Side-chain replacements in a nanobody against a thioredoxin family protein

The target is a thioredoxin family protein from Succinivibrionaceae: MSLAINSAADFEREVLGATGQVFAFFTAKWCPYCRIQVPRIEELASKLNFTLDMVDVDAAAGVDDRYDVQTIPSLLVFKEGKLCAREMVAYMQPHELEQWVQAQL

The starting nanobody, numbered sequentially along its chain, is: EVQLVESGGGLVQPGGSLRLSCAASGGAISSFYVGWFRQAPGKEREFVAAIDASNGVTAYADSVKGRFTISADNSKNTAYLQMNSLKPEDTAVYYCAKALGSRVSDWGQGTLVTVSS

Computed backbone of the complex, before any changes:
Amino acid sequence: MSLAINSAADFEREVLGATGQVFAFFTAKWCPYCRIQVPRIEELASKLNFTLDMVDVDAAAGVDDRYDVQTIPSLLVFKEGKLCAREMVAYMQPHELEQWVQAQL
Amino acid sequence: EVQLVESGGGLVQPGGSLRLSCAASGGAISSFYVGWFRQAPGKEREFVAAIDASNGVTAYADSVKGRFTISADNSKNTAYLQMNSLKPEDTAVYYCAKALGSRVSDWGQGTLVTVSS
């Protein structure tokens, strides 16, 4: 199940304050490639049982700037509140997205 | 900076159709996403539809899916919003805007759509 991050405070608490690995998916309602990739990453989170937080760049103003997220959708992986991996995922095929995610687990 | 100008708004009966245009200048629409948003009185602006004009990939709000169609004509540097099966709740000022990277910008002035009997 994904968790919605709709403020910088939510991001601090749920992503940076987590005591494990968090996949933060940066998205927006207007983003065409996000519409393609969201169902895919949500399915993977259920299948592979990882924590997925959906960060809305419009609602969580400034978080994208903080991590230099210039293109969405992007997937940033945090462990114990530290950024460990990142990738722009807009054009990934389902098998590429799964392979990348698995490499971070 | 891109300039976006909406047109095509008006008064239409429930169940009717209307086609909005978003004409761009100062940049090619194939270089960014064109988004349509709307704002009803007393409400916040909400997303309606967007298109990557370079390859035709689209997104729609759930409330308009199946009724509205976004398209782009790169040769005319114009995006369109075909609105069918209009309902009174579609009444709003419709804006087009540039979406690129992680931001929406370069908002048009808006065009009023009123759906009323």

All structures and binding effects here are computed estimates that only experiments could confirm.

Problem: Which way does predicted binding move when the binder's serine 54 changes to alanine?

Solution: Upward. Neither side chain at this CDR2 position makes steady contact with the target, so the contacts do not explain the gain. Ala54 enters the working design.

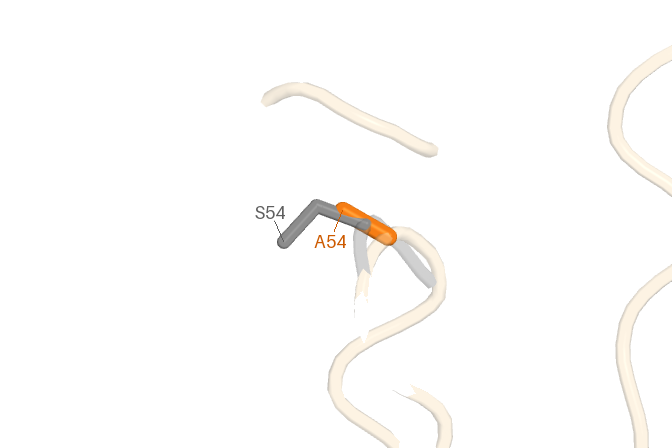
Serine 54 to alanine, with the old side chain gray and the new one orange; target residues, blue in these close-ups, are too distant to be drawn. Only one of the repeated predictions is pictured each time, with dashes for its possible hydrogen bonds; the description keeps to bonds found in a majority of the models.

Problem: Does changing the binder's tyrosine 33 to isoleucine weaken or strengthen its modelled grip?

Solution: It weakens it. In CDR1, the tyrosine rests against the target's Trp30, Pro32 and Tyr33. Isoleucine reaches only Pro32, and the binder's Ala50 also loses touch with Trp30. A shorter, branched side chain probably cannot cover this ring-rich surface. The tyrosine stays.

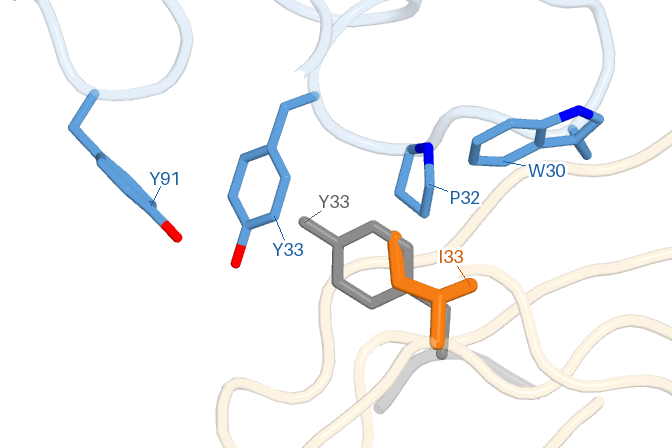
Tyrosine 33 to isoleucine, beside the target's Trp30, Pro32, Tyr33 and Tyr91.

Problem: Is changing the binder's tyrosine 33 to glutamate expected to damage the interface?

Solution: Yes, binding likely suffers. Glutamate also keeps only the target's Pro32, while the binder's Ala50 shifts its contact from the target's Trp30 to Pro32. Since nonpolar and charged replacements lose the same partners, the missing aromatic ring is the likely common cause. The working design is unchanged.

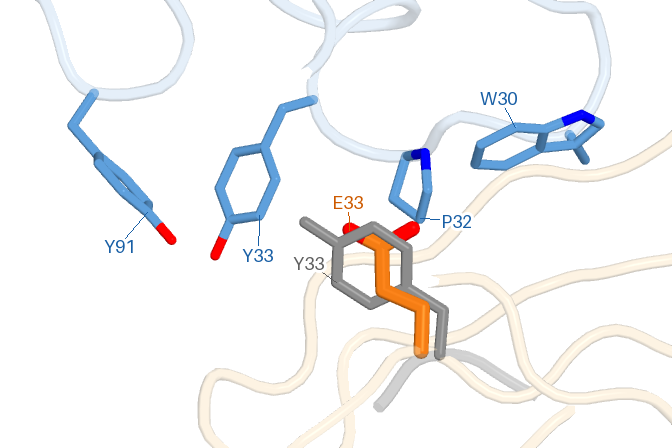
Tyrosine 33 to glutamate, beside the target's Trp30, Pro32, Tyr33 and Tyr91.

Problem: How does predicted binding shift, if at all, with the binder's alanine 59 changed to tyrosine?

Solution: It shifts sharply downward. Ala59, in CDR2, lies against the target's Arg35. The variant cannot be placed reliably on the target, so its contacts are unknown, but a large ring plausibly overfills the space. The replacement is dropped.

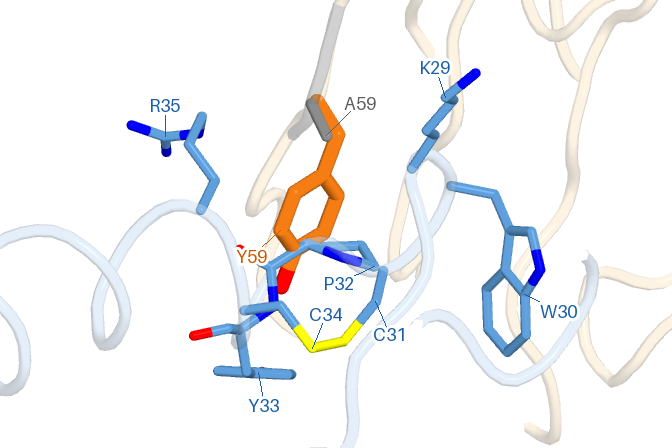
Alanine 59 to tyrosine, laid onto the earlier design's pose, with the target's Lys29 through Arg35.

Problem: In the model, does changing the binder's alanine 59 to valine improve binding, or is it a liability?

Solution: It improves binding. Valine keeps the contact with the target's Arg35 and extends to Trp30, Cys31 and Pro32. Its compact nonpolar branch seems to fill room that alanine leaves empty, without tyrosine's bulk. Val59 joins Ala54 in the working design.

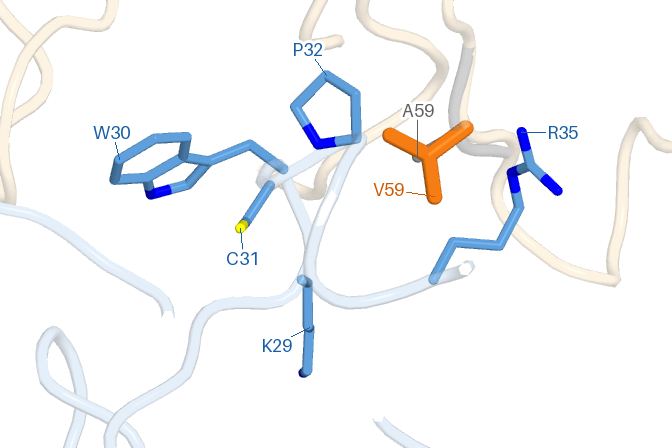
Alanine 59 to valine, near the target's Lys29, Trp30, Cys31, Pro32 and Arg35.

Problem: With its threonine 58 changed to isoleucine, is the binder predicted to hold on as well as before?

Solution: Yes, about as well. This CDR2 residue hydrogen-bonds to the target's Arg35 through its own backbone, and isoleucine does the same, so the threonine hydroxyl appears dispensable. With no clear gain, Thr58 stays.

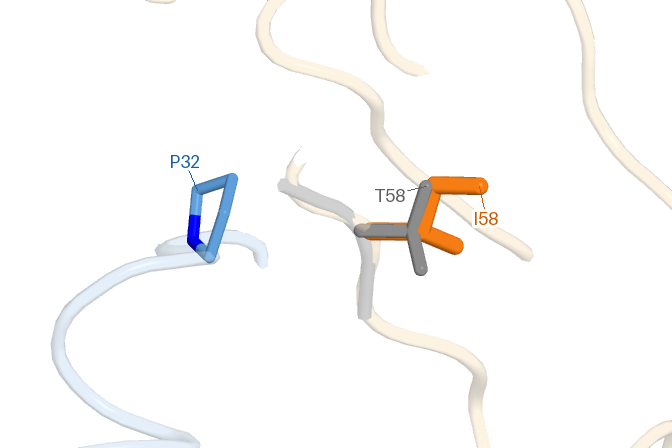
Threonine 58 to isoleucine, with the target's Pro32.

Problem: Which way does computed binding move when the binder's alanine 99 changes to tryptophan?

Solution: Steeply downward. Ala99, in CDR3, touches the target's Trp30, as do the binder's Tyr33, Phe37, Phe47 and Val104. No dependable bound arrangement emerges for the variant. The added ring probably takes up space that the target's own tryptophan needs, and Ala99 remains.

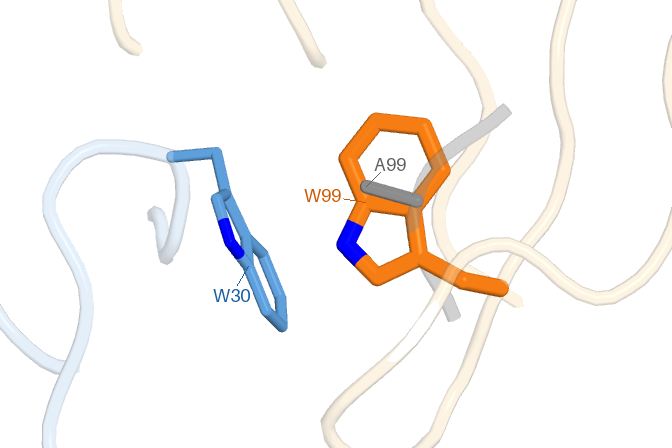
Alanine 99 to tryptophan, beside the target's Trp30.

Problem: Does changing the binder's serine 102 to threonine weaken or strengthen the predicted grip?

Solution: It strengthens it. In CDR3, serine hydrogen-bonds to the target's Asp64 and forms a backbone-to-backbone bond with Gln70. Threonine keeps the Asp64 bond and nestles against the target's Asp64, Val69, Gln70 and Thr71. The backbone bond to Gln70 disappears, as does one between the binder's Gly101 and the target's Ile72, but the closer fit from the added methyl group apparently outweighs these losses. Thr102 is carried forward.

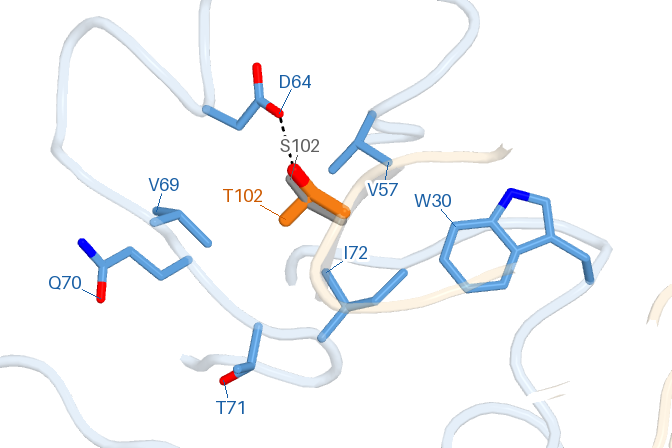
Serine 102 to threonine, near the target's Asp64, Val69, Gln70, Thr71 and Ile72.

Problem: Is changing the binder's valine 59 to tryptophan expected to damage the interface?

Solution: Yes, binding likely suffers badly. Tryptophan still meets the target's Trp30, Pro32 and Arg35, and even adds a hydrogen bond to the backbone of Lys29. However, it loses the target's Cys31, and the binder's Ala50 parts from Trp30. As with tyrosine here, bulk probably disturbs the fit, and the new bond does not compensate. Val59 stays.

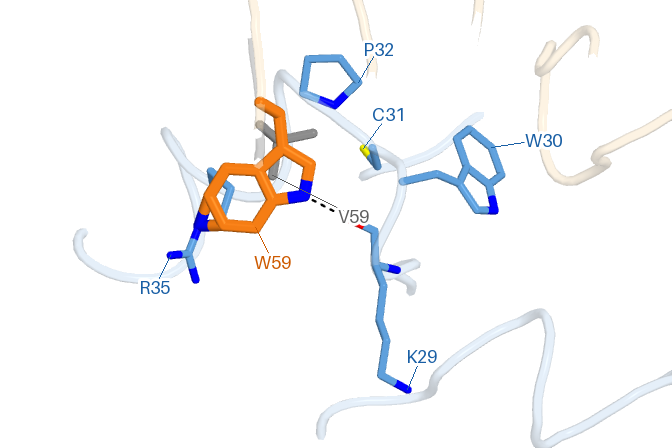
Valine 59 to tryptophan, near the target's Lys29, Trp30, Cys31, Pro32 and Arg35.

Problem: How does modelled binding shift, if at all, with the binder's aspartate 52 changed to phenylalanine?

Solution: It shifts downward. Asp52, in CDR2, both touches and hydrogen-bonds to the target's Tyr33. Phenylalanine keeps the contact but has no polar group for the bond. The binder's Val57 gains a contact with the target's Ile36, while its Ala50 loses Trp30. The target's tyrosine seems to prefer a polar partner here, and Asp52 is retained.

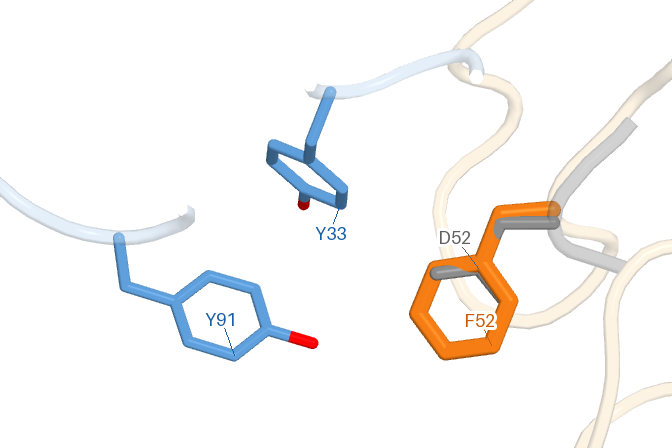
Aspartate 52 to phenylalanine, beside the target's Tyr33 and Tyr91.

Problem: Is changing the binder's serine 30 to threonine a predicted improvement or a liability?

Solution: Neither; it is about neutral. Neither residue at this CDR1 position keeps up any contact with the target, so the extra methyl group presumably has nothing to meet. The working design keeps Ser30.

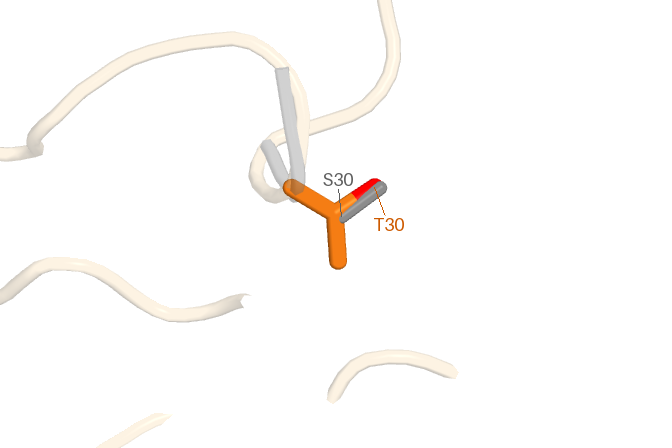
Serine 30 to threonine, with no target residue near enough to draw.

Problem: With its threonine 58 changed to serine, is the binder expected to hold on as well as before?

Solution: Yes, much the same. Serine lacks threonine's methyl group, but its backbone still bonds to the target's Arg35, which is probably what counts here. Thr58 remains.

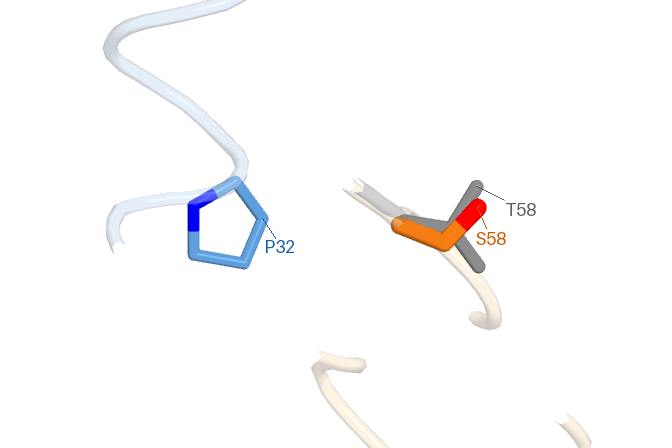
Threonine 58 to serine, with the target's Pro32.

Problem: Which way does predicted binding move when the binder's threonine 102 changes to isoleucine?

Solution: Downward. Isoleucine lies against the target's Val57, Asp64, Val69, Gln70 and Ile72, but gives up Thr71 and the hydrogen bond to Asp64. The binder's neighboring Arg103 also loses its salt bridge to the target's Asp65. This acidic patch appears to want the hydroxyl that serine and threonine offer, and more nonpolar contact is no substitute. Thr102 stays.

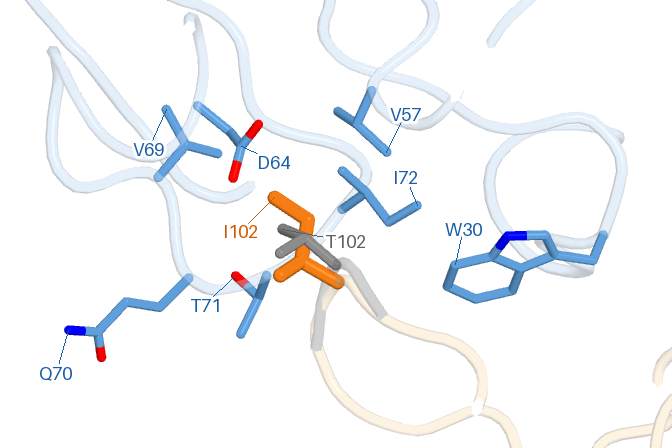
Threonine 102 to isoleucine, near the target's Val57, Asp64, Val69, Gln70, Thr71 and Ile72.

Problem: Does changing the binder's isoleucine 51 to proline weaken or strengthen the computed grip?

Solution: It weakens it greatly. Ile51, in CDR2, only grazes the target's Pro32, which hardly explains such a drop, and the variant's position on the target is too uncertain to read. Proline restricts the backbone and lacks an amide hydrogen, so it may distort the strand carrying the binder's Ala50 and Asp52. Ile51 is kept.

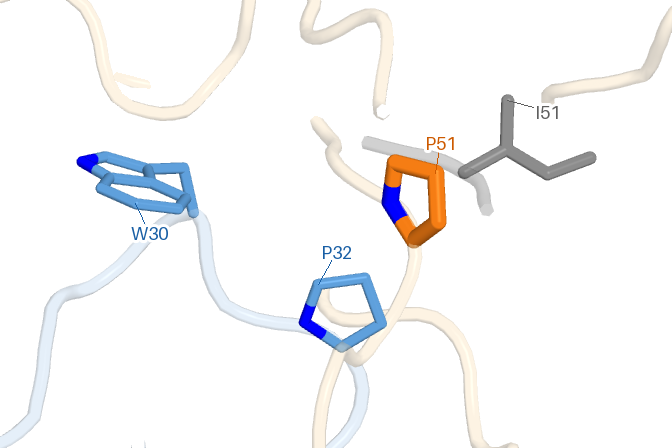
Isoleucine 51 to proline, laid onto the earlier design's pose, with the target's Trp30 and Pro32.

Problem: Is changing the binder's valine 57 to glycine expected to damage the interface?

Solution: Yes, binding likely suffers severely. This CDR2 valine sits against the target's Pro32 and Tyr33, whereas glycine merely brushes Pro32. Removing the side chain probably uncovers those rings and may also loosen the loop. The valine stays.

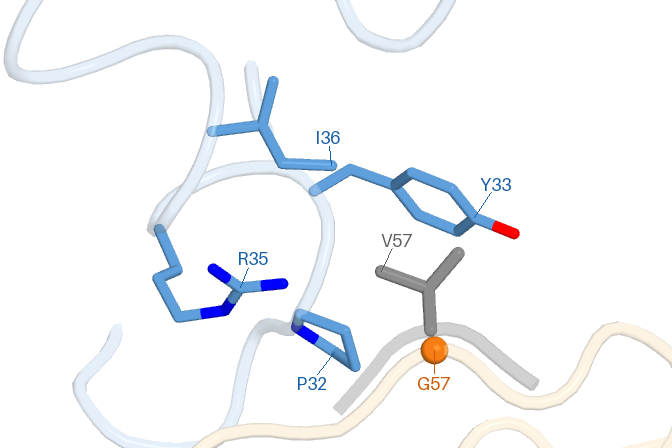
Valine 57 to glycine, near the target's Pro32, Tyr33, Arg35 and Ile36.

Problem: How does predicted binding shift, if at all, with the binder's threonine 58 changed to tyrosine?

Solution: It stays roughly level. The backbone bond to the target's Arg35 persists, as with isoleucine and serine. Tolerance of such different sizes suggests that this side chain points away from the interface. The working design keeps Thr58.

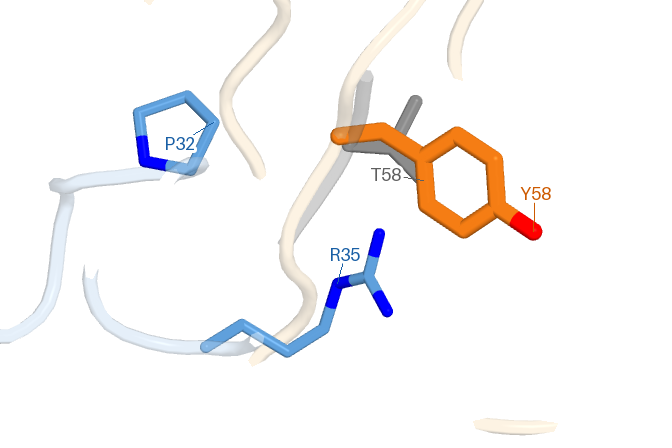
Threonine 58 to tyrosine, with the target's Pro32 and Arg35.

Problem: In the model, does changing the binder's valine 59 to isoleucine improve binding, or is it a liability?

Solution: Neither; it makes little difference. Isoleucine meets the target's Trp30, Cys31, Pro32 and Arg35, just as valine does. The site seems to accept one more carbon without rewarding it, although aromatic rings appear too large. Val59 remains.

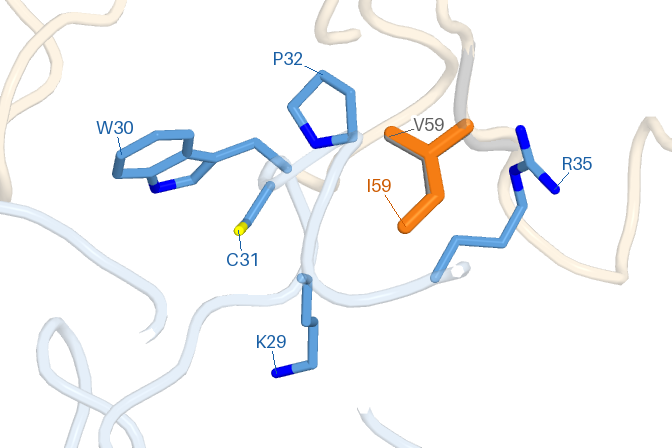
Valine 59 to isoleucine, near the target's Lys29, Trp30, Cys31, Pro32 and Arg35.

Problem: With its valine 104 changed to serine, is the binder predicted to hold on as well as before?

Solution: No, it holds on far less well. Val104, in CDR3, presses against the target's Trp30, and the variant yields no trustworthy model of the complex. A smaller, polar side chain probably leaves a gap in the nonpolar lining around that ring. Val104 is retained.

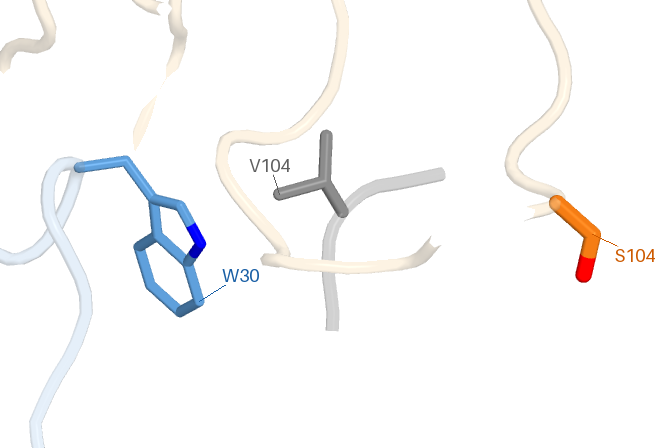
Valine 104 to serine, laid onto the earlier design's pose, with the target's Trp30.

The best design overall combines serine 54 to alanine, alanine 59 to valine and serine 102 to threonine. It is predicted to bind far better than the starting nanobody, with a confidently modelled interface.

Its sequence is: EVQLVESGGGLVQPGGSLRLSCAASGGAISSFYVGWFRQAPGKEREFVAAIDAANGVTVYADSVKGRFTISADNSKNTAYLQMNSLKPEDTAVYYCAKALGTRVSDWGQGTLVTVSS

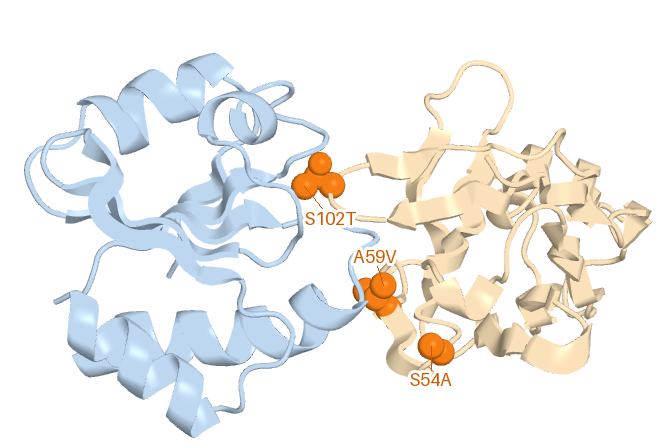
The final complex, with the target pale blue, the binder pale orange and the side chains that differ from the start as orange spheres.

What does this target want from a binder? The predictions favor a close, largely nonpolar cradle for its Trp30, formed by the binder's Tyr33, Phe37, Phe47, Ala50, Val59, Ala99 and Val104. Within it, they favor an aromatic ring at 33, valine or isoleucine at 59, a small residue at 99 and a nonpolar one at 104. The binder's Val57 covers the target's Pro32 and Tyr33, while its Asp52 and Asn55 hydrogen-bond to that tyrosine.

At the target's Asp64 and Asp65, the predictions favor a small hydroxyl-bearing side chain at binder position 102, threonine above serine, next to the salt bridges of Arg103. Binder position 58 contributes through its backbone and tolerates varied side chains. Position 30 accepts serine or threonine, and alanine is preferred at 54 for reasons the contacts do not reveal.

The predictions argue against large rings at binder positions 59 and 99, proline at 51, losing the ring at 33, trimming the valines at 57 and 104 to glycine and serine, and trading the hydrogen bonds at 52 and 102 for nonpolar bulk.